# Side-chain changes in a minibinder against a cupin domain

The target is a cupin type-2 domain-containing protein.

Target sequence: MAELIKVGEMQLRFLRTKYDTSGALDMFEVVIPPNSRMPVPHHHRDWEETIYGLEGVITWTVAGKRIEIKPRDDLFIPRGVVHGFVNETQAIAKMLCVLTPGVLGPEFFREMAIAIGGPAPPDPARMGEIMKCHGLIPAPS

Starting minibinder, 63 residues: MTTEEKYEKYYAYYRKAYAYLQKAKAAGGEDADMYNKIARYFQDKAMYLLKKVLIELKERANQ

The two are predicted to dock like this:
């Protein structure tokens, strides 16, 4: 049974988690409306991320390099590598994300869903604490 | 700017970005494209300040 989590305008659908894979991975789909983006570029302390494009075009920046992910394109992001994404198009985009090992889980996204949304700006101190607690490290500069 | 001034400007830019995103949703078509570009301009400014604030908070926590 897939859990749905809405973070801002993006919707995540968790297919597998650290709980049902004995820590092997987390796997989820992301629906990314126009102009939706990762809130702040960051890197991961304890896991790798693999992306597979499902629909539309998502613009990634990985280690400072711009990469467009179209349907059936893949992208591997080693831990420690700063990355971000945005949907720069006017169409819905979708991607599959796999995190290995399964450390992060859905908890981070549930907390961010509370912190991000609606007209009120997210509190930077709260966002920073959530990210720190879950091993997401904001980019320097 | 102080950290507090960066907070204030971050909030102002975020609110502008949000307002233009709402205008884009309401407009559709080519007008929506224009509003989305304006929203992205303010998103970029807000994100830059958010990064600065997060780094400053991290540095304070390490002291």
């Amino acid at each position: 049974m897939a859990e749905l989590i809405k973070v801002g305008e993006m919707q995540l659908r968790f297919l597998r988690t650290k709980y049902d894979t004995s820590g092997a991975l987390d796997m989820f789909e992301v629906v990314i409306p126009p102009n939706s983006r990762m809130p702040v570029p960051h890197h991961h302390r304890d896991w790798e991320e693999t992306i597979y494009g499902l629909e539309g075009v998502i613009t990634w920046t990985v280690a400072g390099k711009r990469i467009e992910i179209k349907p059936r394109d893949d992208l591997f992001i080693p831990r420690g590598v700063v990355h971000g994404f945005v949907n720069e198009t006017q169409a819905i985009a979708k991607m599959l994300c796999v995190l290995t090992p399964g450390v992060l889980g859905p908890e981070f996204f549930r907390e961010m869903a509370i912190a991000i949304g609606g007209p009120a700006p997210p509190d930077p101190a709260r966002m920073g604490e959530i990210m720190k607690c879950h091993g997401l490290i904001p980019a320097p500069s | 700017m102080t950290t507090e001034e960066k907070y204030e400007k971050y909030y102002a830019y975020y609110r502008k970005a949000y307002a233009y995103l709402q205008k884009a949703k309401a407009a559709g078509g080519e007008d929506a494209d224009m509003y989305n570009k304006i929203a992205r301009y303010f998103q970029d400014k807000a994100m830059y300040l958010l990064k600065k604030v997060l780094i400053e908070l991290k540095e304070r926590a390490n002291q």

All structures and effects on binding described here are computed, and none has been tested by experiment.

1. The first variant combines Y11P in binder helix 1 with L50R in helix 2, and is predicted to impair binding. In the starting design, Y11 rests on target P121 and P124, while L50 lies against target V40, P124 and M127. The variant cannot be placed reliably on the target. Proline may disturb the helix and arginine may suit the nonpolar patch poorly, but their effects cannot be separated.

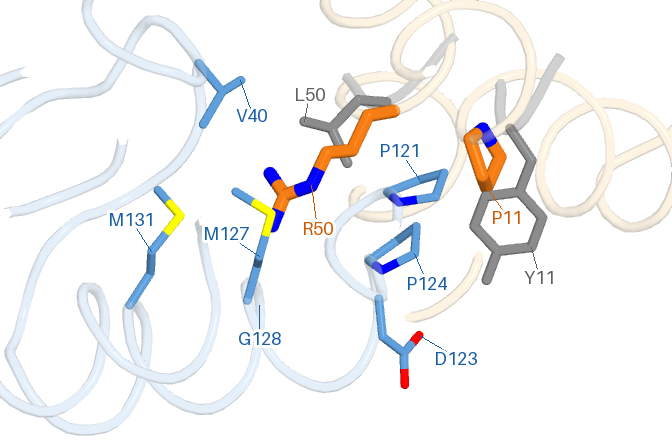
Y11P and L50R laid onto the earlier pose near target V40, P121, P124 and M127, with old side chains gray, new ones orange and target residues blue. These views use one predicted model apiece and draw its polar contacts as dashes; the text counts only contacts that most of the models share.

2. M47F, in helix 2, is predicted to improve binding greatly. Methionine contacts only target R37, whereas phenylalanine keeps that contact and also reaches P39. Its broad, rigid ring probably covers this target loop better than a flexible chain does. The variant becomes the best design so far.

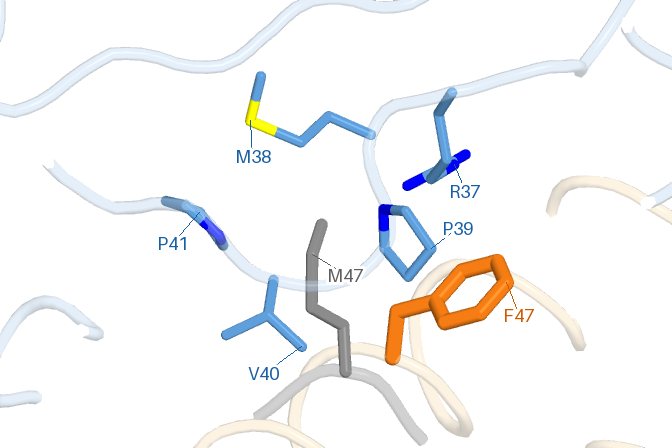
M47F beside target R37, M38 and P39.

3. Y14W, in helix 1, is predicted to be neutral. Tyrosine already lies along target A120, P121 and P122, and tryptophan extends the contact to P119. Either aromatic side chain seems to suit this proline-rich loop, with no evident gain from the extra reach. Y14 stays.

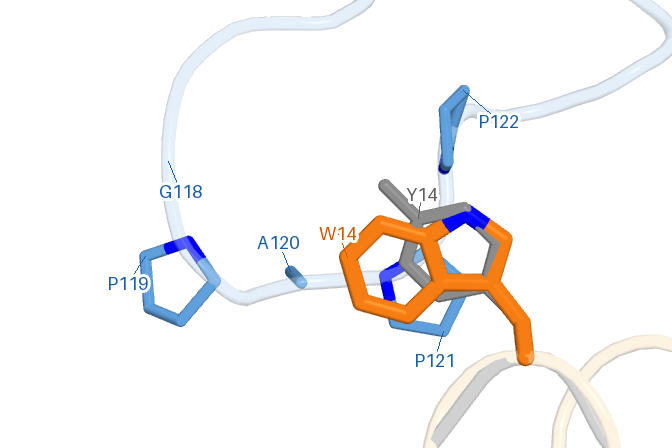
Y14W along the target loop from G118 to P122.

4. Together, R40Q and Q43P in helix 2 are strongly disfavored by the calculation. Binder R40 had touched target N35 and formed a salt bridge with E88, despite the like charge of target R37 nearby. Binder Q43 only grazed N35 and R37. No dependable model of the complex emerges, and the cause could be the lost charge pair, a proline in mid-helix, or both.

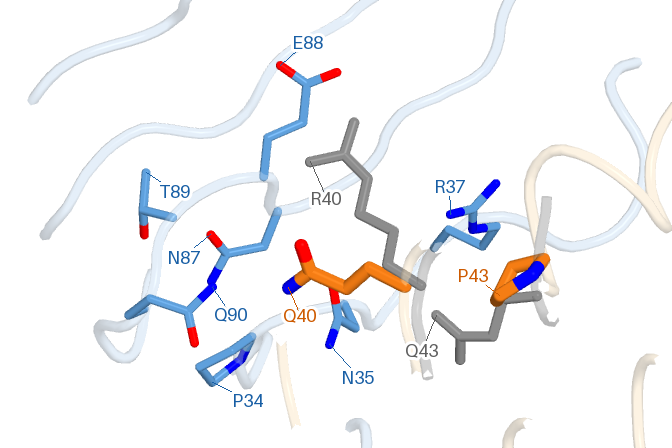
R40Q and Q43P superimposed on the earlier pose, near target N35, R37 and E88.

5. The helix 2 pair N36S and Q43F is predicted to destabilize the complex. Binder N36 makes a backbone hydrogen bond with target N35 and also bonds to Q90, but the shorter serine scarcely reaches either. Phenylalanine at 43 only brushes target R37. The lost hydrogen bonds are a plausible cause, although N36S is not tested alone.

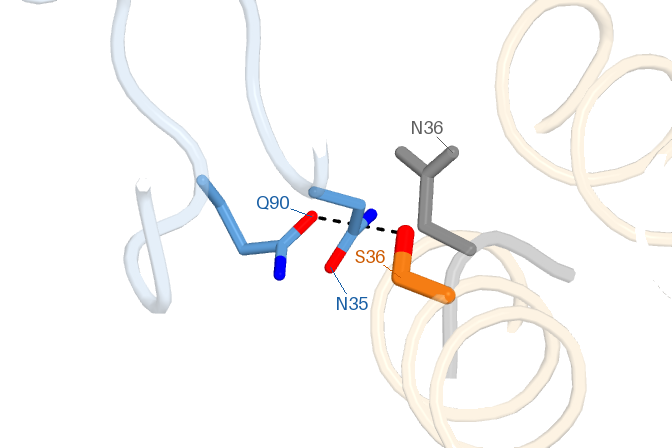
N36S with target N35 and Q90.

6. Y14E is predicted to be highly deleterious. It removes the ring that covers target A120, P121 and P122, and the binder's position becomes uncertain. Given that tryptophan is tolerated here, the loop appears to need a broad, largely nonpolar face, which a charged glutamate cannot supply.

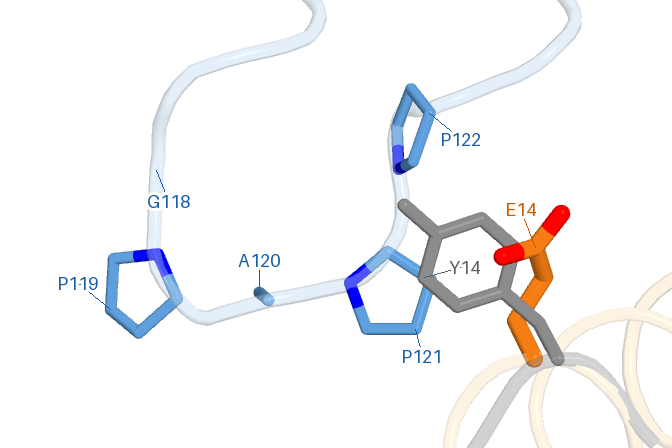
Y14E beside target A120, P121 and P122.

7. D33L, in helix 2, leaves predicted binding essentially unchanged. Aspartate and leucine both sit against target Q90, which suggests that this contact does not depend on charge. The mutation is not kept, so the best design so far still carries only M47F.

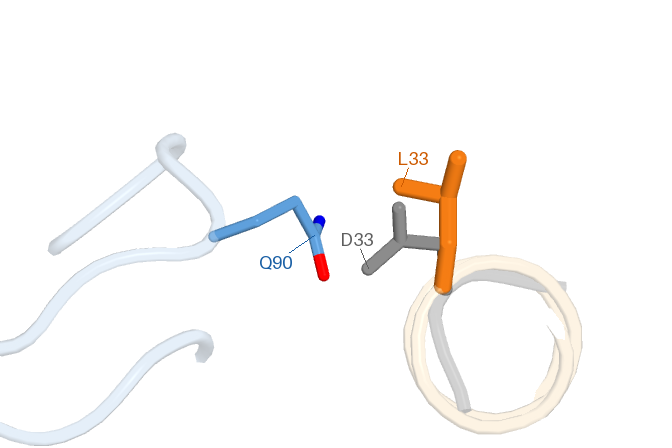
D33L next to target Q90.

8. Combining D33V with L54I, both in helix 2, is predicted to stabilize the complex. Valine preserves the contact with target Q90. At 54, leucine touches target V40, G128 and P138, whereas isoleucine touches P124 and G128. Elsewhere, binder L21 replaces R40 against target N35, and binder K51 meets target V40. The neutral D33L result hints that the reshaped side chain at 54 matters more, but neither mutation is isolated. Both are carried forward.

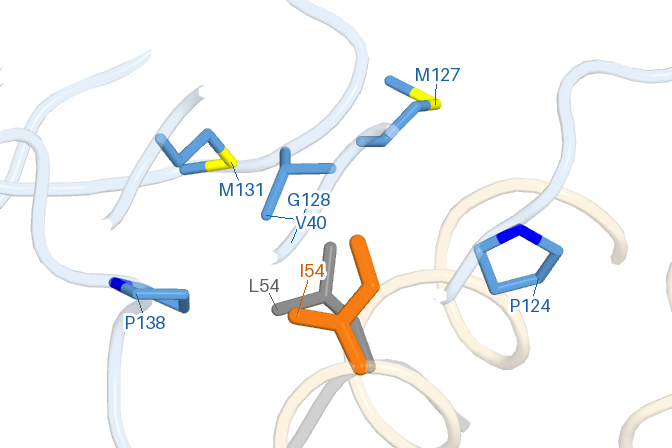
L54I among target V40, P124, G128 and P138.

9. K25H in helix 1, together with L57Q in helix 2, is predicted to impair binding severely. Binder K25 forms a salt bridge with target E9, which the shorter, mostly uncharged histidine hardly reaches. Binder L57 covers target P124 and A125, while glutamine finds no lasting partner. Among other shifts, binder Y7 loses a hydrogen bond to target D123, and binder R40 regains its salt bridge with target E88. The penalty may reflect weakening both ends of the interface at once.

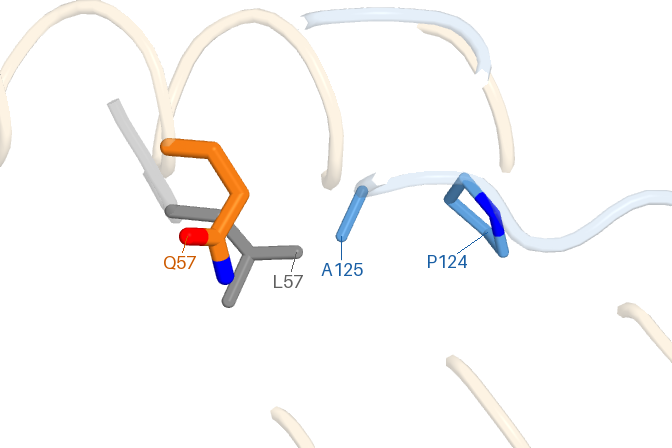
L57Q near target P124 and A125.

10. The calculation is indifferent to Q43Y. In the best design so far, Q43 hydrogen-bonds to the backbone of target N35 and leans on R37, whereas tyrosine simply rests against N35. Binder L21 also moves from target N35 to E9, and binder I54 leaves target G128. The hydrogen bond at 43 therefore seems replaceable, but with no gain, glutamine stays.

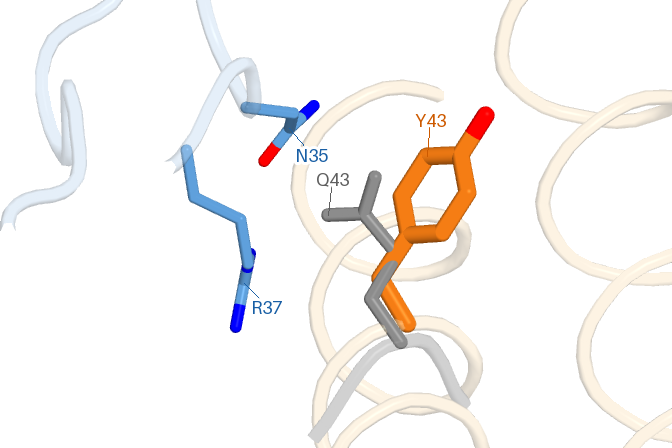
Q43Y with target N35 and R37.

11. K51P, in helix 2, is predicted to be beneficial. Lysine touches target V40, while proline sits against P41. Binder R40 gains contact with target N35 and a salt bridge with E88, and binder L50 reaches target P39. Against this, the hydrogen bonds from binder Y7 to target D123 and from binder N36 to target N35 are lost, although N36 keeps its backbone bond. Proline usually strains a helix, and the contacts do not fully explain the gain; removing a long, charged chain from this nonpolar spot may help. P51 is carried forward.

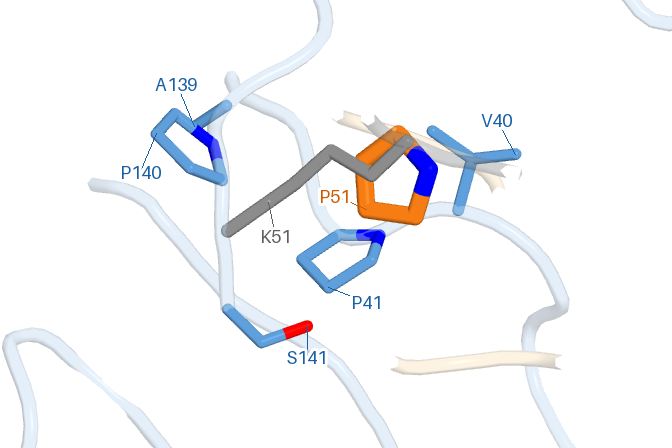
K51P facing target V40, P41 and A139 to S141.

12. Y48N, in helix 2, has no appreciable effect on predicted binding. Tyrosine lies against S141, the last residue of the target chain, and the smaller asparagine almost loses touch with it. This contact apparently contributes little. Y48 is retained.

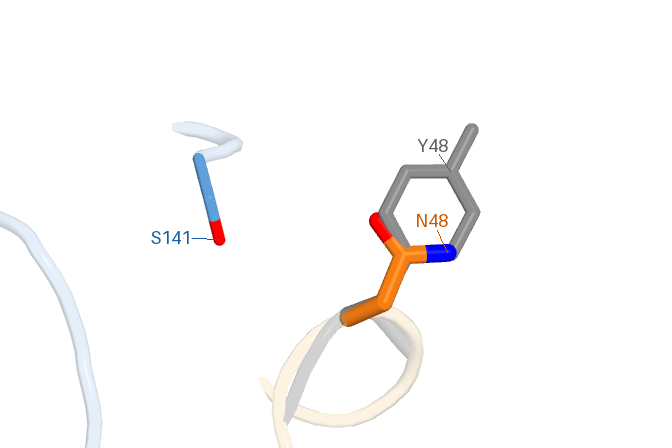
Y48N beside target S141.

13. Y11K in helix 1, paired with K58Q in helix 2, is favored by the calculation. Lysine at 11 still rests on target P121, presumably through its hydrocarbon stem. K58 had no stable partner, but glutamine hydrogen-bonds to the backbone of target G128 and touches P138. Binder Y14 also gains a hydrogen bond to the backbone of target G118, and binder P51 reaches target V40. The new contacts at 58 offer an explanation, though the credit belongs to the pair. Both mutations enter the best design so far.

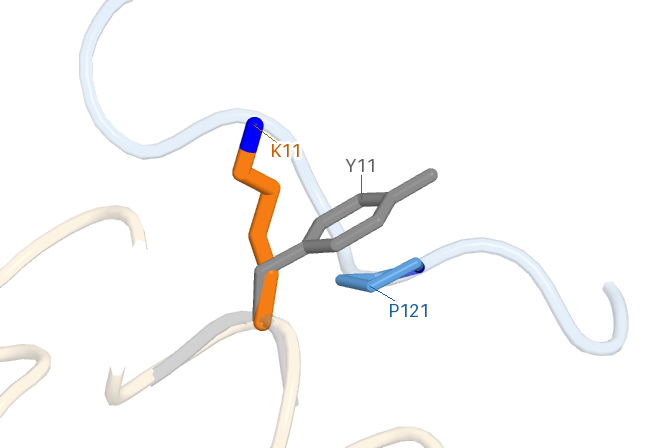
Y11K against target P121.

14. The helix 2 mutations P51G and V53T are jointly predicted to be neutral. Glycine gives up proline's packing against target V40 and P41, only skimming V40, while threonine keeps valine's contact with target P124. Unless the mutations offset each other, this suggests that the gain from K51P owes more to removing lysine than to adding the ring. Neither is adopted.

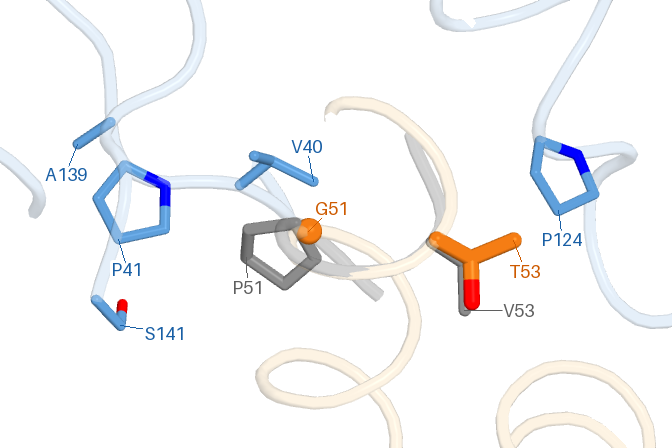
P51G and V53T near target V40, P41 and P124.

15. Y18M in helix 1, with D44V in helix 2, is predicted to be deleterious. Binder Y18 covers target G118 and P119, but methionine makes only glancing contact with P119. Valine cannot replace the salt bridge from binder D44 to target R37. The salt bridge from binder K25 to target E9 also disappears, as do backbone hydrogen bonds involving binder Y14 and N36. Either mutation could be responsible.

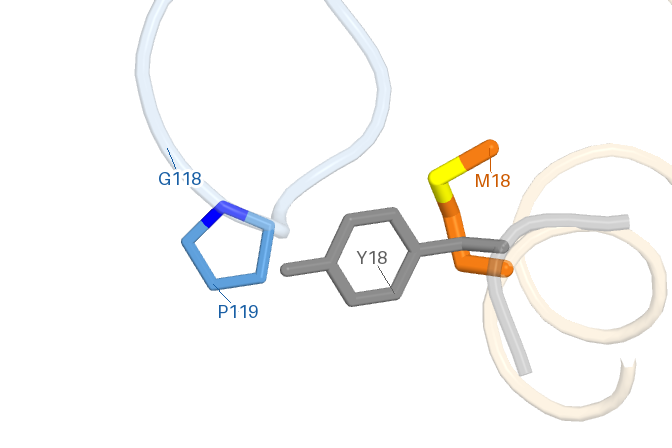
Y18M beside target G118 and P119.

16. Q43M with D44Y is predicted to destabilize the complex. The hydrogen bond from Q43 to the backbone of target N35 and the salt bridge from D44 to target R37 give way to marginal contacts with R37. Binder R40 trades its salt bridge with target E88 for hydrogen bonds. Because position 43 tolerates tyrosine, and both variants lacking D44 fare worse, the lost acid is the likelier cause, although it is never tested alone.

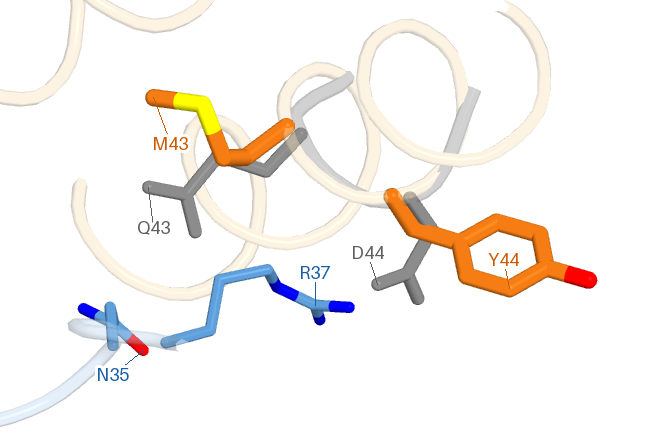
Q43M and D44Y with target N35 and R37.

The best design overall is variant 13, which carries Y11K, D33V, M47F, K51P, L54I and K58Q. It is predicted to bind far better than the starting design, and its interface is modeled with confidence.

Final sequence: MTTEEKYEKYKAYYRKAYAYLQKAKAAGGEDAVMYNKIARYFQDKAFYLLPKVIIELQERANQ

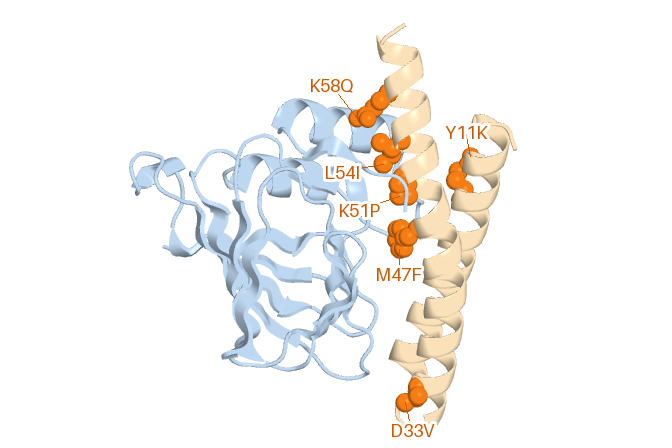
The final complex, with the target pale blue, the binder pale orange and the side chains that differ from the start as orange spheres.

The predictions favor a binder that covers this target's exposed prolines with aromatic and aliphatic side chains. The clearest cases are phenylalanine at binder position 47, against target R37 and P39, and tyrosine or tryptophan at 14, along target A120 to P122. Binder Y7, Y10 and Y18 extend the aromatic cover, while L50, I54 and L57 fill the nonpolar surface around target V40, P124 and A125.

Around this packing, the calculation favors matched polar partners, although the evidence comes from paired mutations. Binder K25, R40 and D44 form salt bridges with target E9, E88 and R37, respectively. Amide side chains at binder positions 36 and 58 hydrogen-bond to target Q90 and the backbone of G128. Binder position 51 does better with a compact, uncharged residue than with lysine, and positions 33, 48 and 53 allow some latitude.

The changes to avoid are an acid at 14 and, less certainly, charged or polar replacements for L50 and L57, or the loss of the salt bridges. Proline must be judged site by site: it is favored at 51, but the variants carrying it at 11 or 43 are predicted to bind worse.